A phenylalanine on a loop of the target, a 2'-5' RNA ligase from Alphaproteobacteria, stands out at this site: several side chains of the starting 75-residue minibinder gather around its ring.

Target sequence: MTYVLAYPEFEPAVGKRIDAFRSNHEPGRAGIVPPHITLVFGLRNPHLQEFFEVCEDAAAAVSEFAVDFKKTEIVYDSFENTHKIFLVCSTGKSRLIELHDLLYNGPNRKELNLDIPYRPHMTVATNVDRTVIENLDVTDIGALPISGTVRSLEVVDFTNGVLRPLRTFLFRS

Starting binder: MEEPIPVDIPIEQMAGLSPDELYEIFKRRFKEKYGLDLSREDFDKMFKVIVENNGKESVVYEYGGRLFEFVIKPL

Folding the sequences together gives this model.
């Protein structure tokens, strides 16, 4: 299925600590996808030619922007039966919601799930054992807030556990 | 026989929702969009099937005389 991901850019030392934290605490996910915020959640019939025009227009409408993750949440994923740590987006949340809405405003609007509010976040740990997750120290990444910059969006195919980049769209500087 | 009705399962958006919250979302959707009452017992059976098919792209499920396709979205 086709997704749209944002890959926040971090200070190099912070980025390396995020990568190390994910490799240690969610190695399965870390091996499949880089640190990201999901903007579009798997289009079944993406209408790629028209959708790329939607993506190009959305990227032209938005300048690059700062994101801050001021807090974490431990969540239970009842589908996977795992516990996760989310970095919860604070600064830049309204821009991420705007992008989410713009990207669904077109041929794929019928695939927007209106029953579940969009909550922009970045997952950094996953484990079946709640105690393991609860004992992790997210400050191993750095002091909160963790800050980054979103400069692009990337359309990807994710099929049979394999992530394939299709096209990257750069925001205005 | 009509084609299965797609129902999206966005795993990352559903994370952090309680079983009660998930039930209310499914109950509301089934009532409002399909005209079907969904009991908690029937939801628990349905959700168990969705979870058992983790790793697949979709699973087909019959409920209330209709076919549904639960489309599993892991990112």
């Amino acid at each position: 299925m086709t997704y749209v991901l944002a890959y926040p850019e971090f200070e190099p030392a912070v980025g390396k600590r995020i990568d190390a934290f994910r490799s240690n605490h969610e190695p399965g996910r870390a091996g499949i996808v880089p640190p990201h915020i999901t903007l579009v959640f798997g289009l079944r019939n993406p209408h790629l030619q028209e959708f790329f025009e939607v993506c190009e227009d959305a990227a032209a409408a938005v300048s690059e922007f700062a994101v801050d993750f001021k807090k974490t949440e431990i969540v239970y994923d009842s589908f996977e039966n795992t516990h996760k740590i989310f970095l919860v987006c604070s600064t830049g949340k309204s821009r991420l919601i705007e992008l989410h809405d713009l990207l669904y405003n077109g041929p794929n609007r019928k695939e927007l799930n209106l029953d579940i509010p969009y909550r922009p976040h970045m997952t950094v740990a996953t484990n079946v054992d709640r105690t393991v997750i609860e004992n992790l120290d997210v400050t191993d990444i750095g002091a909160l807030p963790i800050s980054g910059t979103v400069r692009s969006l990337e359309v990807v195919d994710f099929t049979n556990g394999v992530l394939r980049p299709l096209r990257t769209f750069l925001f205005r500087s | 026989m009509e084609e299965p009705i797609p129902v999206d399962i966005p795993i990352e958006q559903m994370a952090g929702l309680s079983p009660d919250e998930l039930y209310e979302i499914f109950k509301r959707r089934f009532k409002e969009k399909y005209g079907l009452d969904l009991s908690r017992e029937d939801f628990d059976k349905m959700f168990k099937v969705i979870v058992e098919n983790n790793g697949k792209e979709s699973v087909v499920y019959e409920y209330g005389g209709r076919l549904f396709e639960f489309v599993i979205k892991p990112l």

That residue is target Phe79, met by binder Ile9, Ile11, Ile50, Val51, Asn54 and Ile72. All structures and outcomes here are computer predictions, untested by experiment. Each candidate makes one or more swaps in the working design, the best so far, and replaces it only by ranking higher.

L22F/I25L ranks lower than the starting design. In the binder's first helix, Phe22 reaches target Ser78 where leucine had no stable partner, and Leu25 keeps the old contacts with target Asp115 and Ile116. Elsewhere, binder Pro10 leaves target Ile116 and binder Ala15 loses its backbone hydrogen bond to target Arg119, which may outweigh the gain.

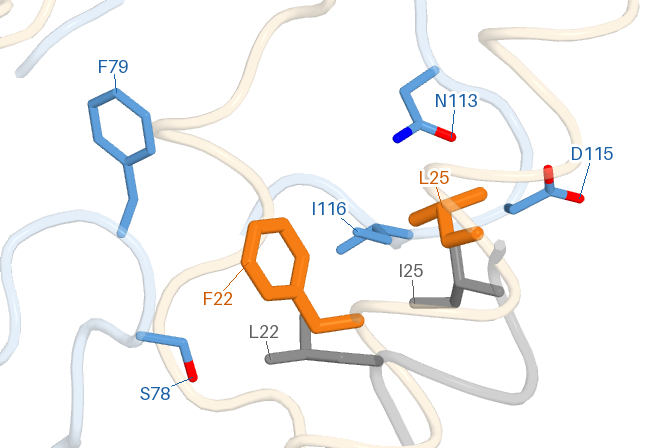
L22F/I25L near target Ser78, Asp115 and Ile116, with old side chains gray, new ones orange and target residues blue. These views use one predicted model apiece and draw its polar contacts as dashes; the description keeps to bonds found in a majority of the models.

With P6K/G16S, predicted binding is reduced. Lys6, on the binder's first strand, sets a positive charge against target Arg44, which proline only grazed. In the following loop, Ser16 gives up glycine's backbone hydrogen bond with target Tyr76. Either the repulsion or the lost bond could be responsible.

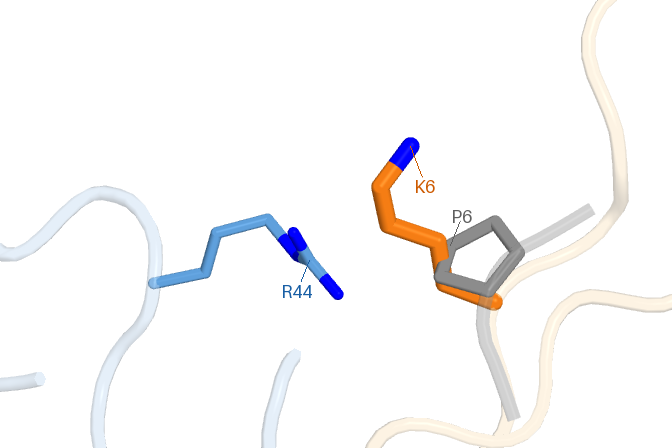
P6K beside target Arg44.

N54K/P74K improves the modelled interface, and both loop swaps carry forward. Binder Lys54 still touches target Phe79 and also reaches target Glu80, hydrogen bonding to its backbone. Binder Lys74 forms a backbone hydrogen bond to target Tyr3, which proline only brushed. Lysine's length may help at 54 and its freer backbone at 74, but their shares cannot be separated.

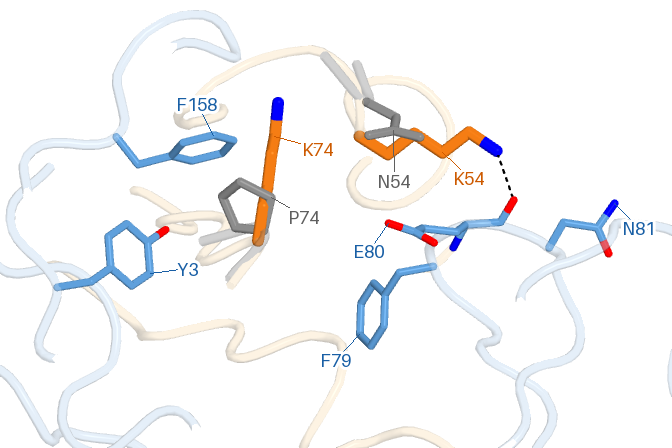
N54K/P74K with target Tyr3, Phe79 and Glu80.

D8L/K73M ranks far below this new working design. Lys73, on the binder's third strand, hydrogen bonds to the backbone of target Phe41, Gly42 and Glu111. Methionine fills a similar space but has no amino group to make those bonds, a plausible cause of the drop. Binder position 8 meanwhile trades target Asn113 for Glu111.

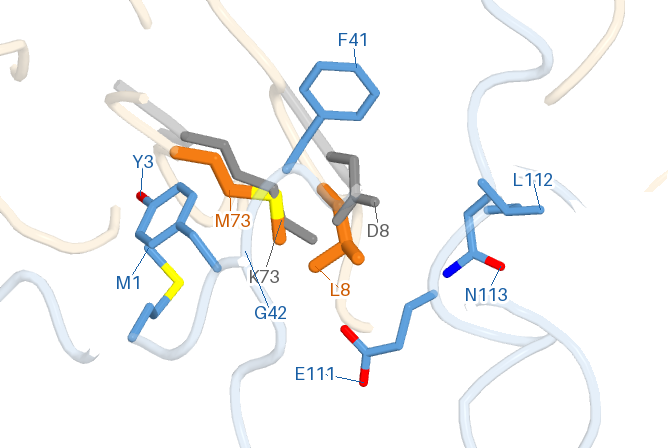
D8L/K73M among target Phe41, Gly42, Glu111 and Asn113.

Under I9F/G16L/K73V, the modelled interface deteriorates. Binder Phe9 loses isoleucine's hold on target Phe79, and binder Leu16 exchanges the backbone bond with target Tyr76 for contact with target Phe86. Short, nonpolar Val73 makes none of lysine's hydrogen bonds. Each swap removes an interaction, so none can be singled out.

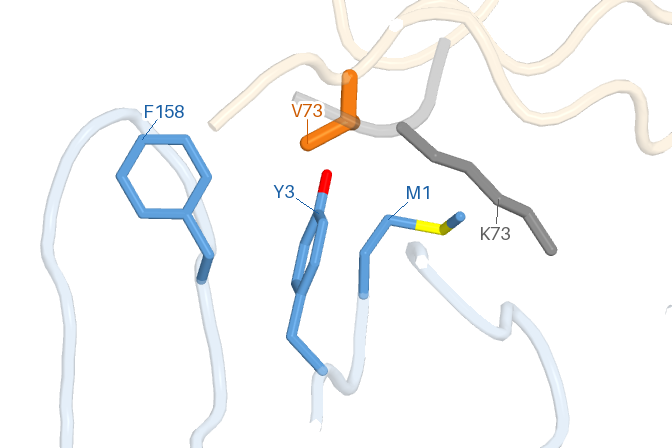
K73V near target Met1, Tyr3 and Phe158, with the old binder overlaid on the new pose.

The candidate I9V/Q13E/E69L ranks lower. Binder Val9 stays on target Phe79, and binder Glu13 keeps glutamine's contact with target Phe41 and its bond to the backbone of target Arg119. The clearest loss is on the binder's third strand, where leucine cannot replace Glu69's salt bridge to target Arg44; that may contribute.

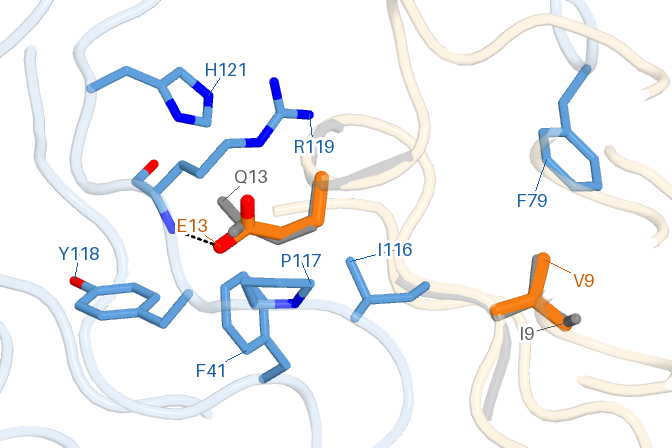
I9V/Q13E with target Phe41, Phe79, Tyr118 and Arg119.

F47H improves predicted binding and joins the working design. In the binder's second helix, histidine lies against target Ser78 and Phe79 as phenylalanine did, and adds a hydrogen bond to the serine. This lone swap earns the credit, probably because a ring with polar nitrogens suits a spot where a hydroxyl sits beside an aromatic group.

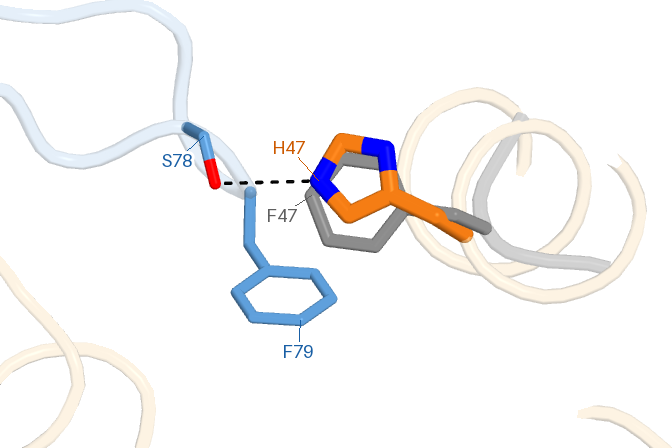
F47H beside target Ser78 and Phe79.

With K73G/K74D, the modelled interface deteriorates sharply. Binder Gly73 makes a backbone bond to target Tyr3, but lysine's packing, hydrogen bonds and salt bridge to target Glu111 are gone. Binder Asp74 pairs with target Arg29 and Lys84 while approaching the acidic target Asp77 and Glu80. The new salt bridges apparently cannot cover these costs.

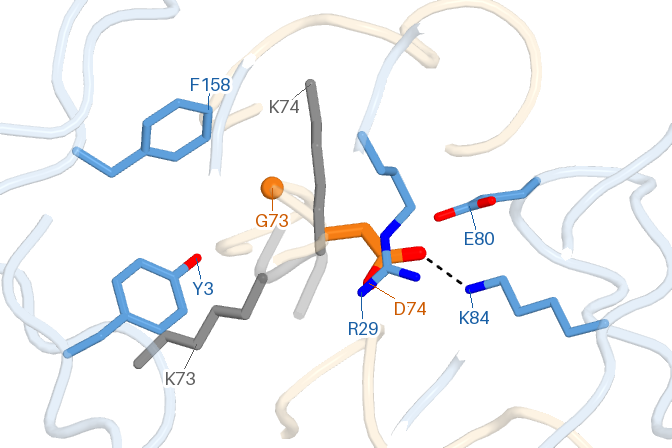
K73G/K74D near target Tyr3, Arg29, Glu80 and Lys84, with the old binder overlaid on the new pose.

K54R/K74P greatly reduces predicted binding. Binder Arg54 reproduces lysine's contacts with target Glu80, whereas restoring proline at 74 removes the backbone bond to target Tyr3. Proline has no amide hydrogen and restricts the chain, making it the likelier cause, though arginine is not tested alone.

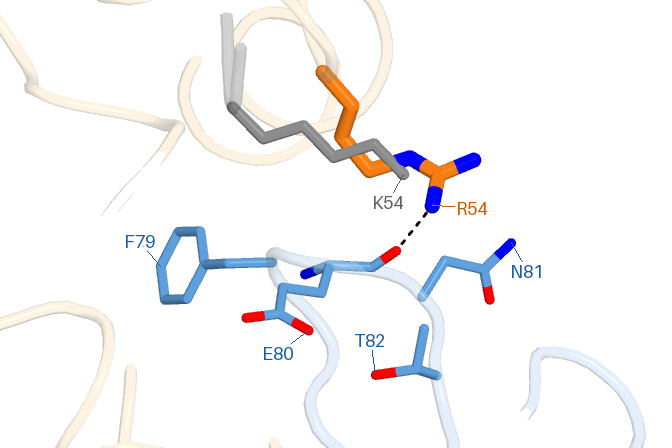
K54R beside target Phe79, Glu80 and Asn81.

V7N/G16W/H47T ranks far lower. Binder Trp16 spreads over target Glu73, Val75, Phe86, Arg119 and His121, yet lacks the backbone bond with target Tyr76. Binder Thr47 loses histidine's bond to target Ser78, and binder Asn7 lets go of target Leu114. Added bulk seems a poor substitute for these interactions.

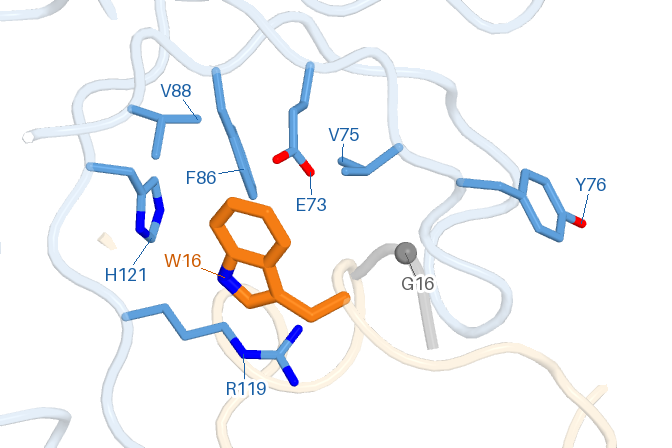
G16W among target Val75, Tyr76, Phe86 and Arg119.

Predicted binding is reduced for V7L/L75F. At the binder's C terminus, Phe75 keeps target Tyr3 and Phe158 and adds target Leu5, Val33, His36 and Leu163. Binder position 7 moves from target Leu114 to a backbone bond with target Arg44, while binder Asp8 loses its bonds to target Asn113. That rearrangement may cancel any benefit of the ring.

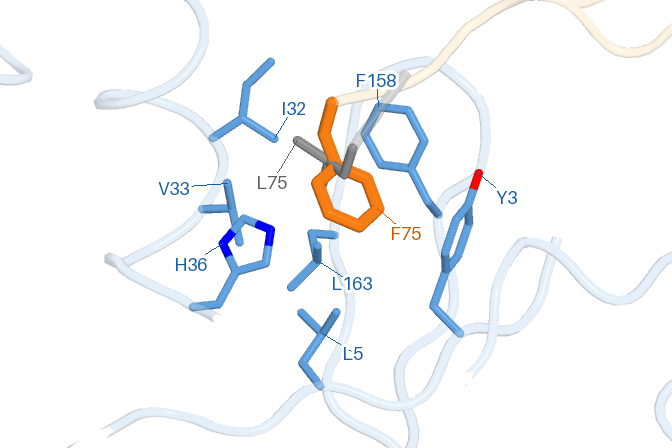
L75F among target Tyr3, Val33, His36 and Phe158, with the old binder overlaid on the new pose.

D8K/L17Y makes the modelled interface deteriorate. Binder Tyr17 finds target Ile116, where leucine had no lasting contact. Reversing the charge at 8 might be expected to attract target Glu111, but lysine instead lies against target Arg44 and abandons aspartate's hydrogen bonds to target Asn113, possibly the greater cost.

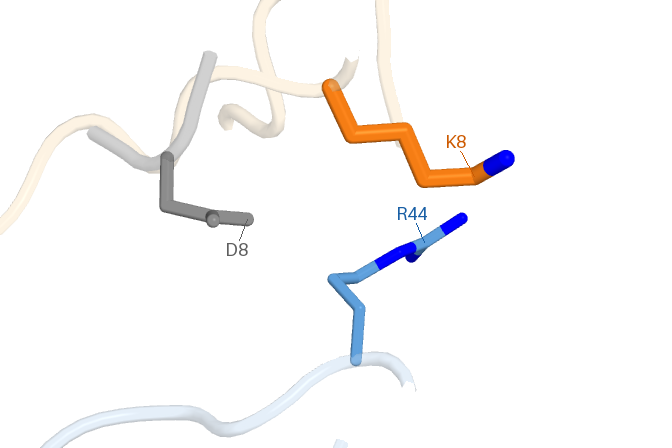
D8K beside target Arg44, with the old binder overlaid on the new pose.

I11F alone ranks lower. Isoleucine in this binder loop touches target Phe79 and Glu80, while phenylalanine keeps only the first. Binder Val7 also leaves target Leu114, and binder Asp8 loses its bonds to target Asn113, suggesting that the ring disturbs the preceding strand in this setting.

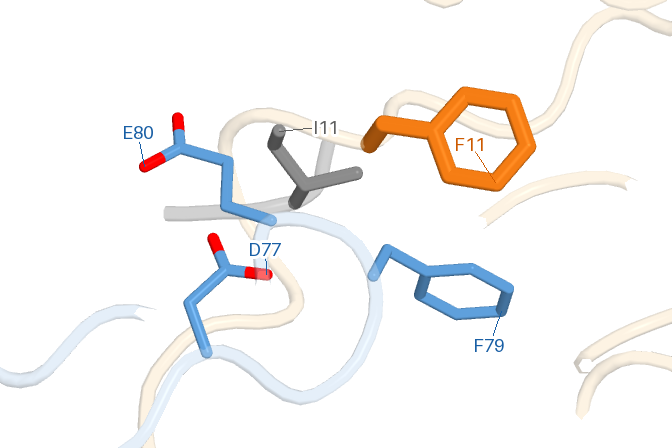
I11F near target Asp77, Phe79 and Glu80.

I9V/I11F/Y34W ranks higher and becomes the working design. Binder Phe11 now touches both target Phe79 and Glu80, binder Val9 remains on Phe79, and Trp34 in the binder's first helix, like the tyrosine before it, has no stable target partner. A smaller residue at 9 might make room for the ring, or tryptophan might act through the fold. The contacts do not decide it, but two swaps seen in lower-ranked candidates clearly fare differently in this company.

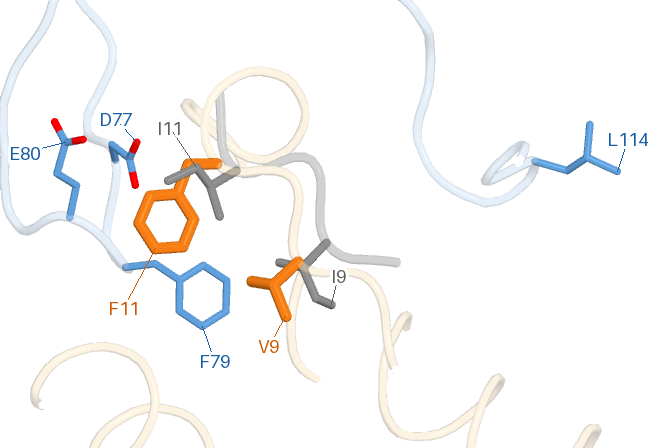
I9V/I11F with target Asp77, Phe79, Glu80 and Leu114.

With Y23W/E41S/I72L, predicted binding is sharply reduced. Binder helix positions 23 and 41 make no consistent target contact before or after, and Leu72 loses only a glancing touch on target Met1. These contacts do not explain the drop. Binder Val9 and Pro10 leave target Phe79 and Ile116 respectively, hinting at an indirect effect.

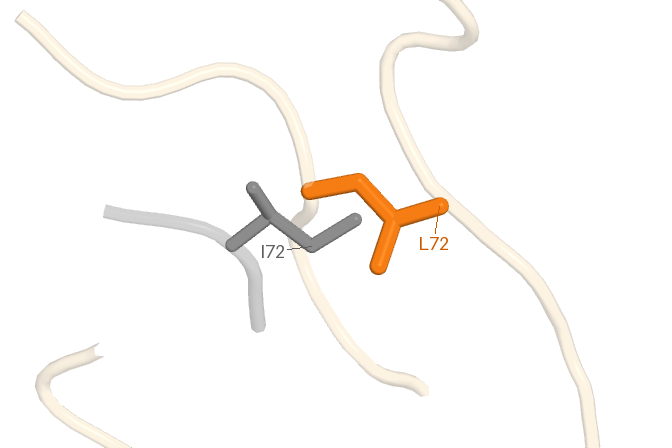
I72L, with no target residue near enough to draw.

R29Q leaves predicted binding essentially unchanged and is not kept. The binder's Arg29, in its first helix, hydrogen bonds to target Asn113 and forms a salt bridge with target Asp115; glutamine does neither. Binder Arg28 takes up the salt bridge, which may compensate.

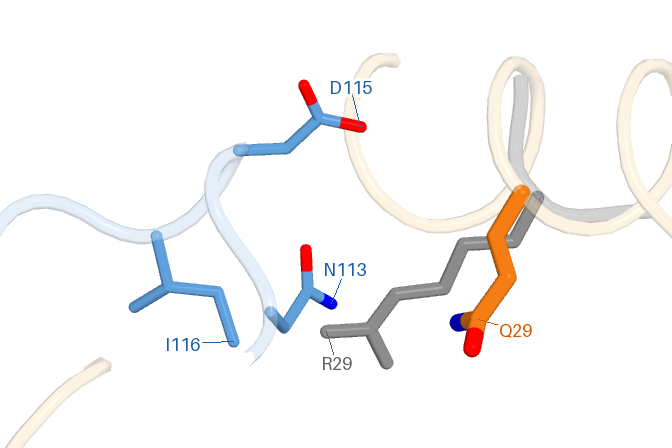
R29Q near target Asn113, Asp115 and Ile116.

F11R/L22T ranks about level, so the working design stands. Binder Arg11 preserves packing against target Phe79 and Glu80, reaches target Asp77 and adds a salt bridge to the glutamate. Binder Thr22 touches target Phe79 as leucine does. Binder His47 loses a hydrogen bond to target Ser78, perhaps offsetting the new charge pair.

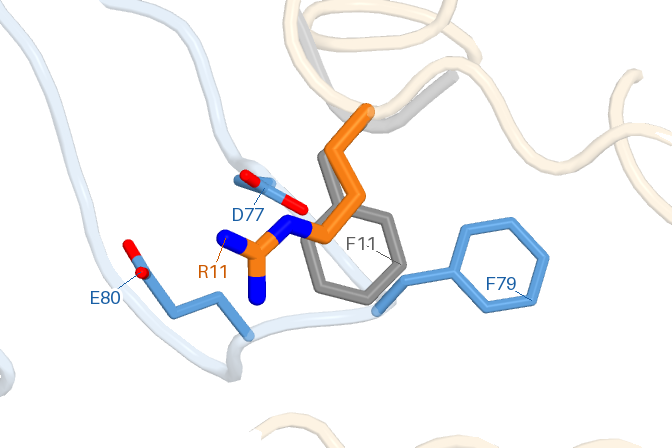
F11R with target Asp77, Phe79 and Glu80.

For D8N/F11Y/L22A, the modelled interface deteriorates greatly. Binder Asn8 replaces repulsion from target Glu111 with hydrogen bonds, and binder Tyr11 keeps phenylalanine's partners. However, binder Ala22 no longer reaches target Phe79, and binder Lys54 stops packing against target Glu80. Thinner cover of that target loop may matter more than the polar gains.

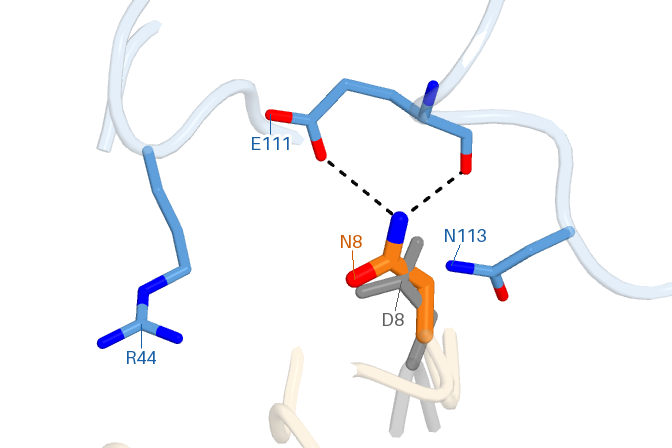
D8N near target Arg44, Glu111 and Asn113.

The best design overall comes from the I9V/I11F/Y34W candidate and also carries F47H/N54K/P74K. It ranks far above the start, with a confidently predicted interface.

Final binder: MEEPIPVDVPFEQMAGLSPDELYEIFKRRFKEKWGLDLSREDFDKMHKVIVENKGKESVVYEYGGRLFEFVIKKL

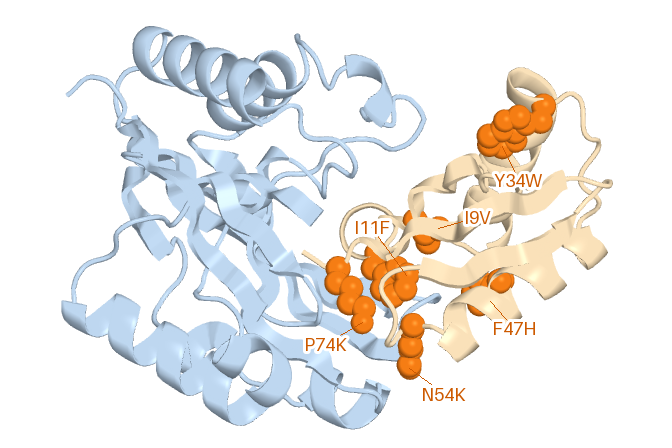
The final complex, with the target pale blue, the binder pale orange and side chains that differ from the start as orange spheres.

The predictions favor a binder that encloses target Phe79 in nonpolar side chains, here Val9, Phe11, Met14, Leu22, Phe26, Ile50 and Val51, although arginine at 11 with threonine at 22 is tolerated. At the rim they favor hydrogen bonding, from binder His47 to target Ser78 and probably from binder Lys54 to the backbone of target Glu80. Binder Glu12 pairs with target Arg29 and Lys84, but is never swapped, so its importance is untested.

They also favor binder Gly16 against the backbone of target Tyr76, binder Asp8 beside target Asn113, binder Lys73 reaching target Phe41, Gly42 and Glu111, and a backbone at 74 able to bond to target Tyr3. These preferences are inferred from combined swaps. The changes to avoid appear to be a side chain at 16, loss of the amino group at 73, proline at 74 and lysine next to target Arg44, along with large rings that gain contact while existing hydrogen bonds are lost.